# Side-chain chemistry of a minibinder for a Pseudomonas SRPBCC protein

A surface that mixes oily and charged groups poses a double problem: a binder must cover the nonpolar side chains without stranding the polar ones away from water. The site examined here, on an SRPBCC family protein from Pseudomonas, set phenylalanines, prolines and aliphatic residues among acidic side chains, mostly on a helix and several loops.

Target sequence: MTNAYASIKIDVDADQIWQLMGGFGSLPDWLPFVVESQLSEGGRVRHLKDIEGNVIIERLLSFNEAEKSYRYTIIEGPAPIKDYDSTLRVLTDVSGKSAKVEWFCTFTATHISQAEAESLFTQFYQDGLTALKQAVEAR

Starting binder sequence: DEEEEEEEEEIQARKAFLIFMIIAARALIRQIERSGGGDPKSEQLLEKLRSRMKILQDLLEELEEEERERERN

Here is the predicted structure of the unmutated complex.
Amino acid sequence: MTNAYASIKIDVDADQIWQLMGGFGSLPDWLPFVVESQLSEGGRVRHLKDIEGNVIIERLLSFNEAEKSYRYTIIEGPAPIKDYDSTLRVLTDVSGKSAKVEWFCTFTATHISQAEAESLFTQFYQDGLTALKQAVEAR
Amino acid sequence: DEEEEEEEEEIQARKAFLIFMIIAARALIRQIERSGGGDPKSEQLLEKLRSRMKILQDLLEELEEEERERERN
Repeated sequence: MTNAYASIKIDVDADQIWQLMGGFGSLPDWLPFVVESQLSEGGRVRHLKDIEGNVIIERLLSFNEAEKSYRYTIIEGPAPIKDYDSTLRVLTDVSGKSAKVEWFCTFTATHISQAEAESLFTQFYQDGLTALKQAVEAR
Repeated sequence: DEEEEEEEEEIQARKAFLIFMIIAARALIRQIERSGGGDPKSEQLLEKLRSRMKILQDLLEELEEEERERERN
């Protein structure tokens, strides 16, 4: 079993972050890797395109507005993995004026080592959370 | 030959991950450049990302050369 985890602190309240991050179709609004997202199946599936036009299809596994969290899996994508289970969530800091965003997953890597896969996904999550912070703070 | 097939699948999987990371890095670089990065913080991030992307591109080229050598043999 392979896992990746990244987090970032953003000096705005959690509601402001969630307004941008919490829509299952909102990746193009903050993740520069994704330029297009179209929802299907009642909003439970997102059809993504990256900046090179590659297709990634993901399915929502659970959504919790009160906890500012959602989980999802990959149905189709370029990475050689399976059983991908990923969570994005926002945690309010003690002060209530800043928040921590966590992005983490578990998966099975196919044809590559566990350590290599963990490193690559952790780096991807770190870069994505950096972009989220920049997008939130530019508002 | 199951061993040879598995080695080819490993090469393709590593290429897929490297390509994924290169694309992700390039996307962030483009966003920072479009935002008019000229302040020291943005320039430090750009330098870090460009260096990382070069490392990833060099690794990808190495894998592609290895693949070409295996096809000749």

Every structure and binding effect described here was computed, not measured. The 73-residue binder met the target mainly through its first helix, with support from its second. Each variant was built on and compared with the template, the best design up to that point.

## 1. E9D

For the E9D variant, the predicted strength of binding persisted. Binder Glu9, on the first helix, had rested against target His111, whereas the shorter aspartate kept its charge but found no lasting partner. Binder Phe20 meanwhile gained contact with target Pro78. The histidine contact appeared dispensable, and the template was unchanged.

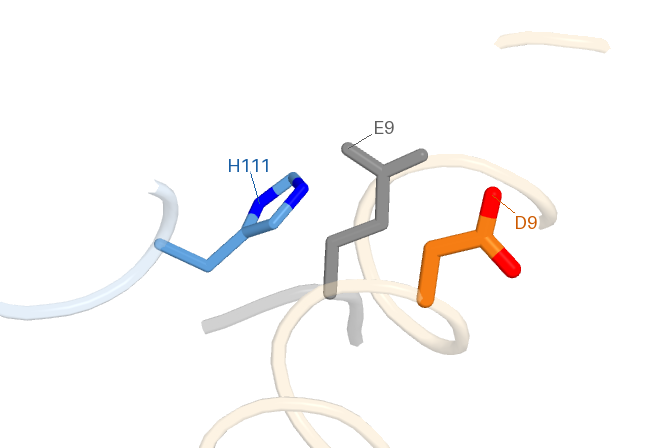
E9D beside target His111, with the old side chain gray, the new one orange and target residues blue. Only one of the repeated predictions is pictured each time, with dashes for its possible hydrogen bonds; the text counts only contacts that most of the models share.

## 2. I23T

Under I23T, the modelled interface became neither stronger nor weaker. Threonine, like the isoleucine before it, lay against target Phe33, Ile51 and Glu52. Both side chains branch at the beta carbon, and this partly polar patch seemed to accept either. The template kept Ile23.

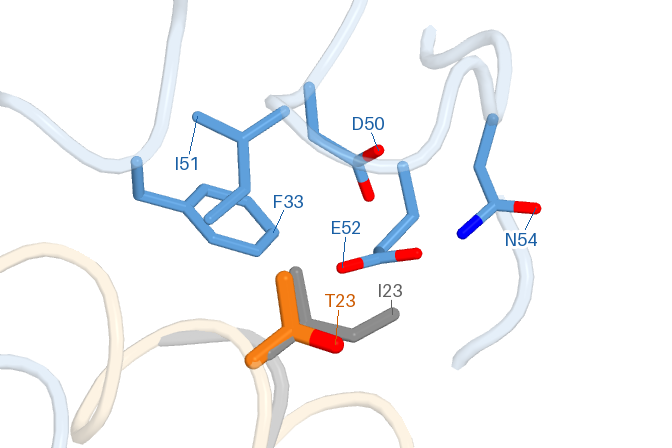
I23T with target Phe33, Ile51 and Glu52.

## 3. R14M, I23W and A27W

For R14M, I23W and A27W, predicted binding was far lower, and the variant was discarded. No reliable bound arrangement emerged. In the template, binder Arg14 had formed a salt bridge with target Glu116, which methionine cannot do, while Ile23 and Ala27, a helical turn apart, both met target Phe33 and Ile51. Two tryptophans may have overcrowded that surface, although the edits were not separated.

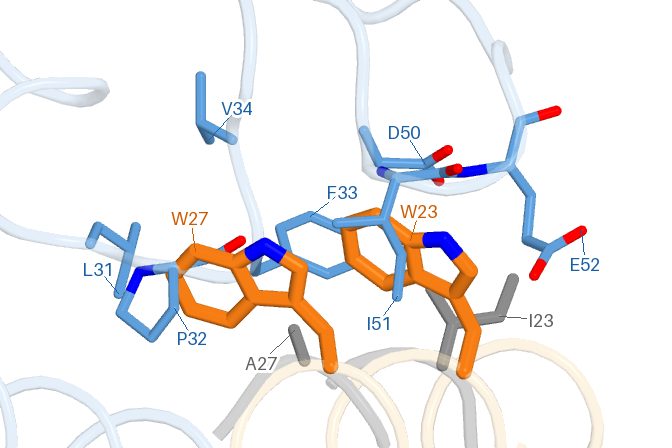
I23W and A27W laid onto the template's pose, near target Pro32, Phe33, Ile51 and Glu52.

## 4. F17W

The binder carrying F17W outperformed the template in predicted binding. Binder Phe17 had occupied a nonpolar pocket formed by target Ala79, Pro80, Ile112, Ala117, Leu120 and Phe121. Tryptophan retained these neighbors and reached Ile81, suggesting that its larger ring filled the space more completely. Binder Ile23 also gained contact with target Asp50. This variant became the template.

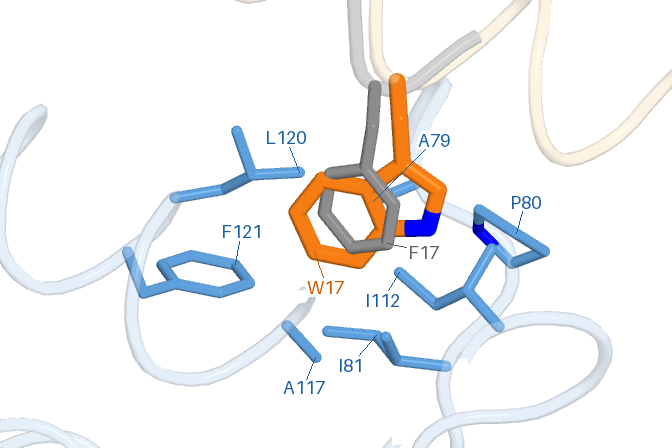
F17W among target Pro80, Ile81, Ile112, Leu120 and Phe121.

## 5. E10A, L18Y and M21L

Our calculations indicated that E10A, L18Y and M21L together strongly favored complex formation. Binder Leu18 had lacked a stable partner, but tyrosine hydrogen-bonded to target Glu116 and lay against Leu120, a pairing suited to a hydroxyl on an aromatic ring. Binder Leu21 kept methionine's contact with target Leu120 and exchanged polar Gln123 for nonpolar Phe124. Binder Ala10 settled against target His111, which glutamate had only grazed.

Nearby, binder Trp17 traded target Ile81 for Pro78, and binder Phe20 reached target Ile56. Any of the edits could have contributed, and all three entered the template.

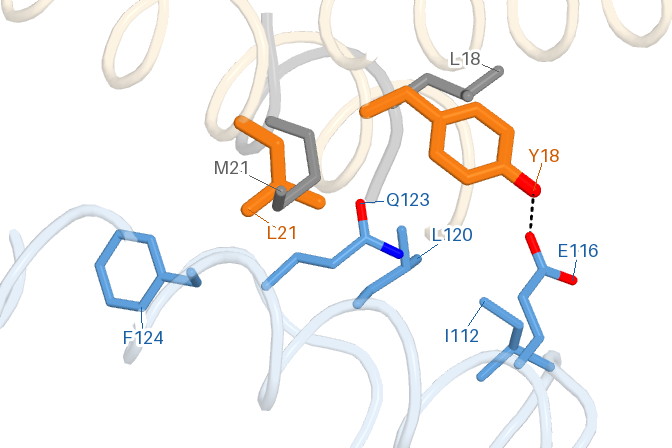
M21L and L18Y with target Glu116, Leu120, Gln123 and Phe124.

## 6. E9D, R14Y and I32H

With E9D, R14Y and I32H, binding dropped in the model, and the template stood. Binder Arg14 had lain against target His111 and Ile112. Tyrosine kept Ile112 and hydrogen-bonded to Glu116 and the Ser113 backbone. Binder Asp9 moved closer to target His111, while His32, like isoleucine, only brushed target Gln134.

However, binder Ala10 lost target His111 and binder Tyr18 lost target Leu120. The new hydrogen bonds may have come at the expense of existing packing.

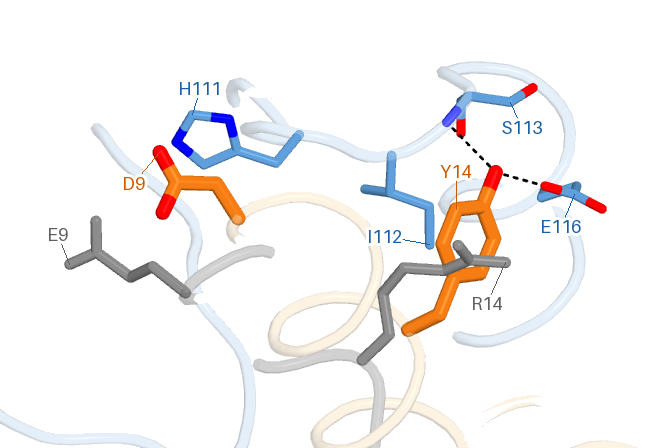
R14Y and E9D with target His111, Ile112, Ser113 and Glu116.

## 7. I23T

For I23T on the updated template, the computed strength of binding persisted. Binder Ile23 had touched target Ile51 and Glu52, and threonine retained only Ile51. The glutamate contact apparently contributed little, and the edit was not adopted.

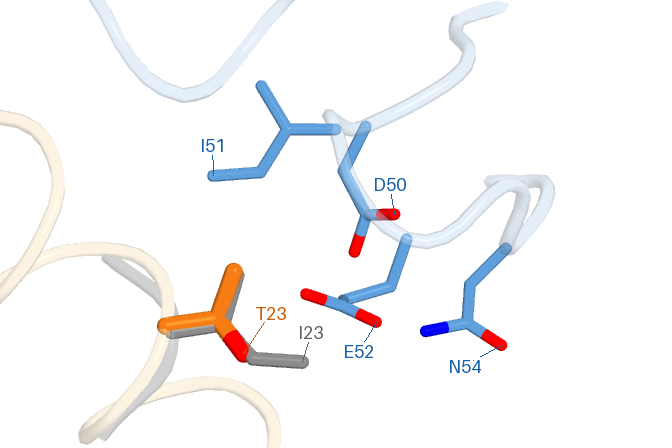
I23T near target Asp50, Ile51, Glu52 and Asn54.

## 8. A16V, L28I and R52K

Under A16V, L28I and R52K, the predicted interface became much weaker, and the variant was set aside. Binder Ile28 preserved leucine's contacts with target Pro32, Asp127 and Ala131. On the second helix, Lys52 preserved arginine's contact with target Gln123 and salt bridge to Asp127. Binder Val16 met target Pro80, where alanine had skimmed Pro78.

Binder Trp17, however, lost target Pro78 and Ala79. Valine may have displaced that loop, and beta-branched residues suit helices less well, but the contacts did not readily explain so large a loss.

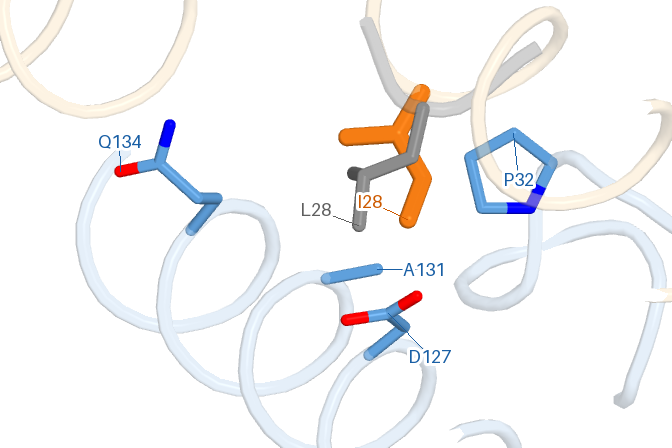
L28I with target Pro32, Asp127, Ala131 and Gln134.

## 9. A10R, A24P and L59T

For A10R, A24P and L59T, predicted binding was steady. Binder Arg10 touched target His111 as alanine had, and Pro24 kept alanine's contacts with target Phe33 and Phe124. Proline usually strains a helix, but its compact nonpolar ring may have suited these aromatic neighbors. On the second helix, Thr59 gave up leucine's marginal contact with target Glu116. None of the edits was retained.

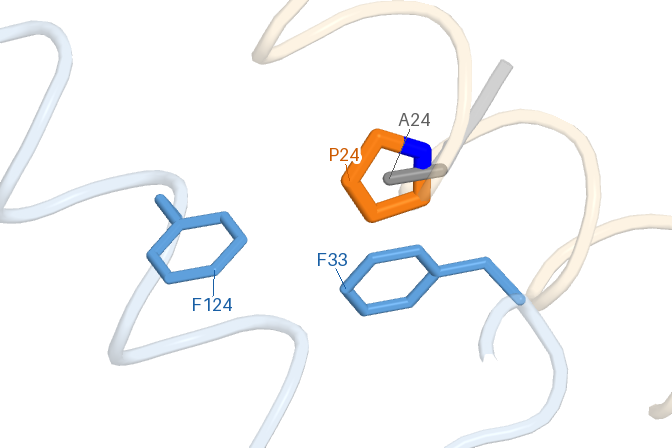
A24P with target Phe33 and Phe124.

## 10. L49N

The binder carrying L49N fell far short of the template in predicted binding. Leu49, on the second helix, had rested against target Asp127, whereas asparagine made no persistent contact. Farther away, binder Tyr18 lost its hydrogen bond to target Glu116, and binder Trp17 shifted from target Pro78 to Ile81. Such distant changes suggested that leucine helped position the helices, a role poorly suited to a small polar amide. Leu49 stayed.

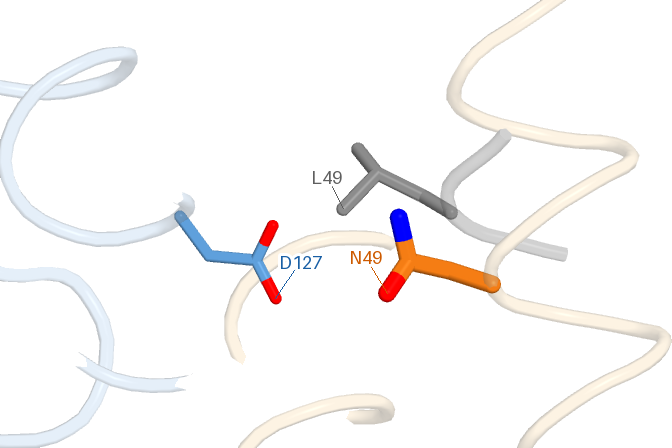
L49N beside target Asp127.

## 11. A13Y

Our calculations indicated that A13Y disfavored complex formation. Tyrosine touched target His111 just as binder Ala13 had, gaining no partner despite its size, and a salt bridge from binder Arg14 to target Glu116 did not compensate. The contacts offered no clear cause, though the ring may have been too bulky beside the target's loops. Alanine was kept.

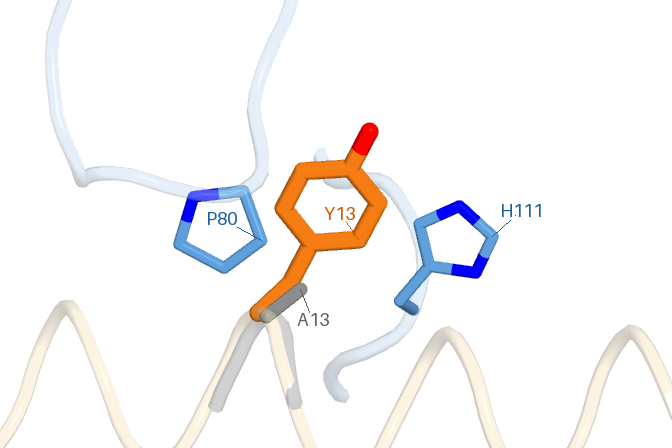
A13Y with target Pro80 and His111.

## 12. A10P, Y18M and L56R

With A10P, Y18M and L56R, modelled binding dropped sharply, leaving the template in place. Binder Met18 could not reproduce tyrosine's hydrogen bond to target Glu116 and scarcely reached Leu120. Binder Pro10 loosened alanine's contact with target His111. On the second helix, Arg56 hydrogen-bonded to target Gln123, where leucine had grazed Leu120. Losing the tyrosine was a plausible cause, but the proline or the new charge could also have been responsible.

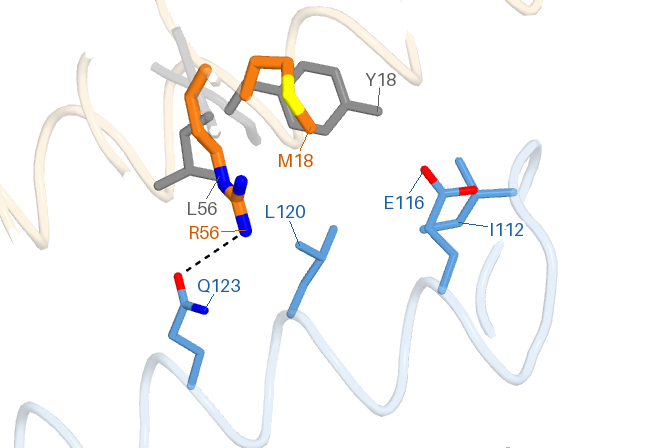
Y18M and L56R with target Glu116, Leu120 and Gln123.

## 13. A10W, A16K and I19S

For the A10W, A16K and I19S variant, the predicted strength of binding grew. Binder Trp10 extended alanine's contact with target His111 to Ile112, as a broad ring can. Binder Lys16 lay against target Pro78, probably through its methylene groups, where alanine had hardly reached. Neither isoleucine nor serine at position 19 engaged the target.

Binder Glu9 also gained a hydrogen bond to target His111, while binder Ala24 lost target Phe124. Better coverage of the loops may have explained the gain, and all three edits were carried forward.

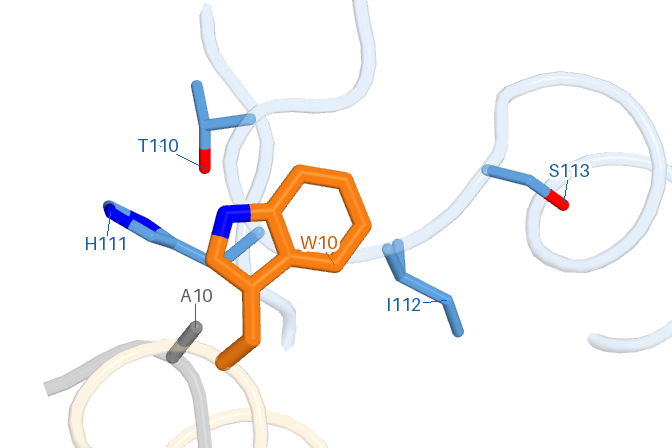
A10W with target Thr110, His111, Ile112 and Ser113.

## 14. I23T, S42D and L59T

Under I23T, S42D and L59T, the computed interface became neither stronger nor weaker. Binder Thr23 kept isoleucine's contacts with target Ile51 and Glu52. On the second helix, Asp42 brushed target Gln134, which serine had not, and Thr59 lost leucine's faint contact with target Glu116. Binder Gln31 lost its hydrogen bond to target Gln134, while binder Arg14 paired with target Glu116. These exchanges seemed minor or offsetting, and the template remained.

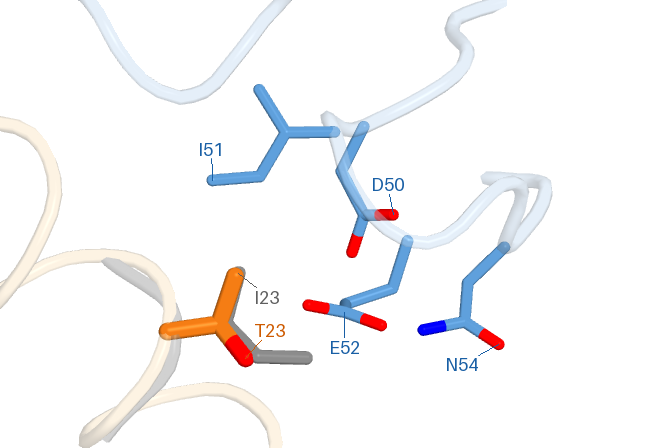
I23T beside target Asp50, Ile51, Glu52 and Asn54.

## 15. A13V, F20K and L28K

For A13V, F20K and L28K, predicted binding was much lower, and the variant was dropped. The complex could not be modelled with confidence. In the template, binder Phe20 had nestled among target Phe33, Ile56, Pro78 and Phe124, and binder Leu28 against target Pro32, Asp127 and Ala131. Burying lysine's charge, especially at position 20, would probably be costly. Valine might also have crowded target Pro80 and His111, which flanked binder Ala13.

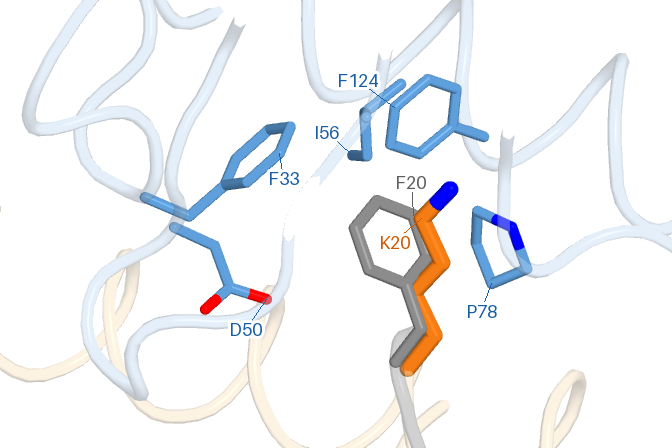
F20K laid onto the template's pose, among target Phe33, Ile56, Pro78 and Phe124.

## 16. W10A, W17F and L28Q

The binder carrying W10A, W17F and L28Q matched the template in predicted binding and did not replace it. Binder Ala10 kept target His111 but lost Ile112, and Phe17 stayed in its pocket without reaching target Pro78 or Ala117. Binder Gln28 gave up target Ala131 but kept Pro32 and Asp127, hydrogen-bonding to the latter's backbone. Either that bond offset the lost packing, or the tryptophans mattered less in this context.

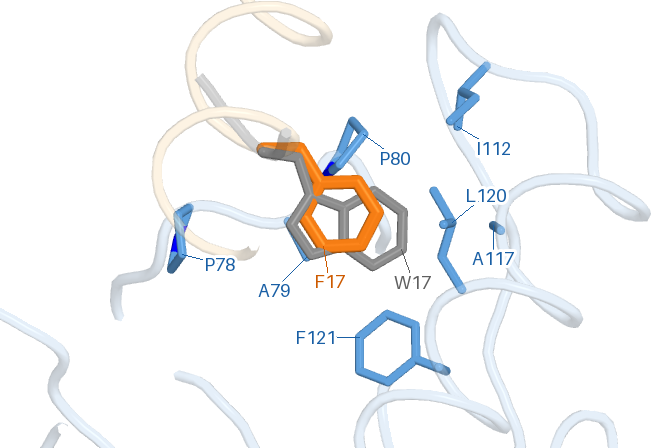
W17F among target Pro78, Pro80, Ile112, Ala117, Leu120 and Phe121.

## What the predictions favored

The best design was variant 13, which differed from the start by E10W, A16K, F17W, L18Y, I19S and M21L. Its interface was modelled confidently, and its predicted binding was far stronger.

Final binder sequence: DEEEEEEEEWIQARKKWYSFLIIAARALIRQIERSGGGDPKSEQLLEKLRSRMKILQDLLEELEEEERERERN

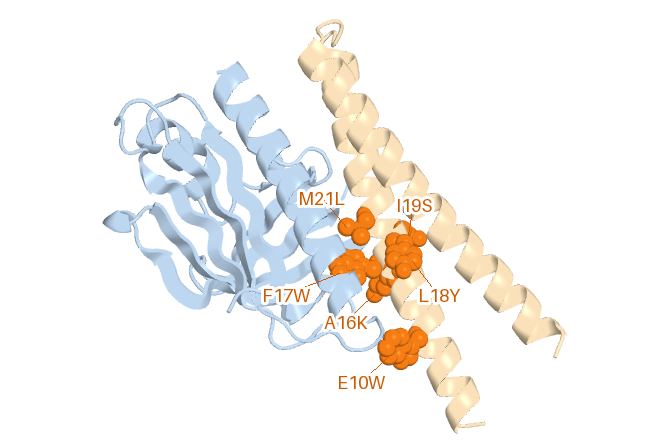
The final complex, with the target pale blue, the binder pale orange and side chains differing from the start as orange spheres.

The predictions favored a nonpolar core on the binder's first helix: an aromatic residue at 17 in the pocket by target Pro80 and Phe121, phenylalanine at 20 against target Phe33 and Phe124, and leucine at 21. Tryptophan beat phenylalanine at 17 when tested alone, though it was not indispensable. Tyr18 suited the boundary between target Leu120 and Glu116, while Trp10 and Lys16 covered the loops, but these were only tested in combination. On the second helix, the models favored leucine at 49, and Arg52 supplied a salt bridge to target Asp127.

Positions 9, 10, 23 and 59 tolerated some substitution, whereas compact residues seemed best at 13, 24 and 27. The predictions argued most directly against tyrosine at 13 and asparagine at 49, and more tentatively against paired tryptophans at 23 and 27, a charge at 20, or removal of Tyr18.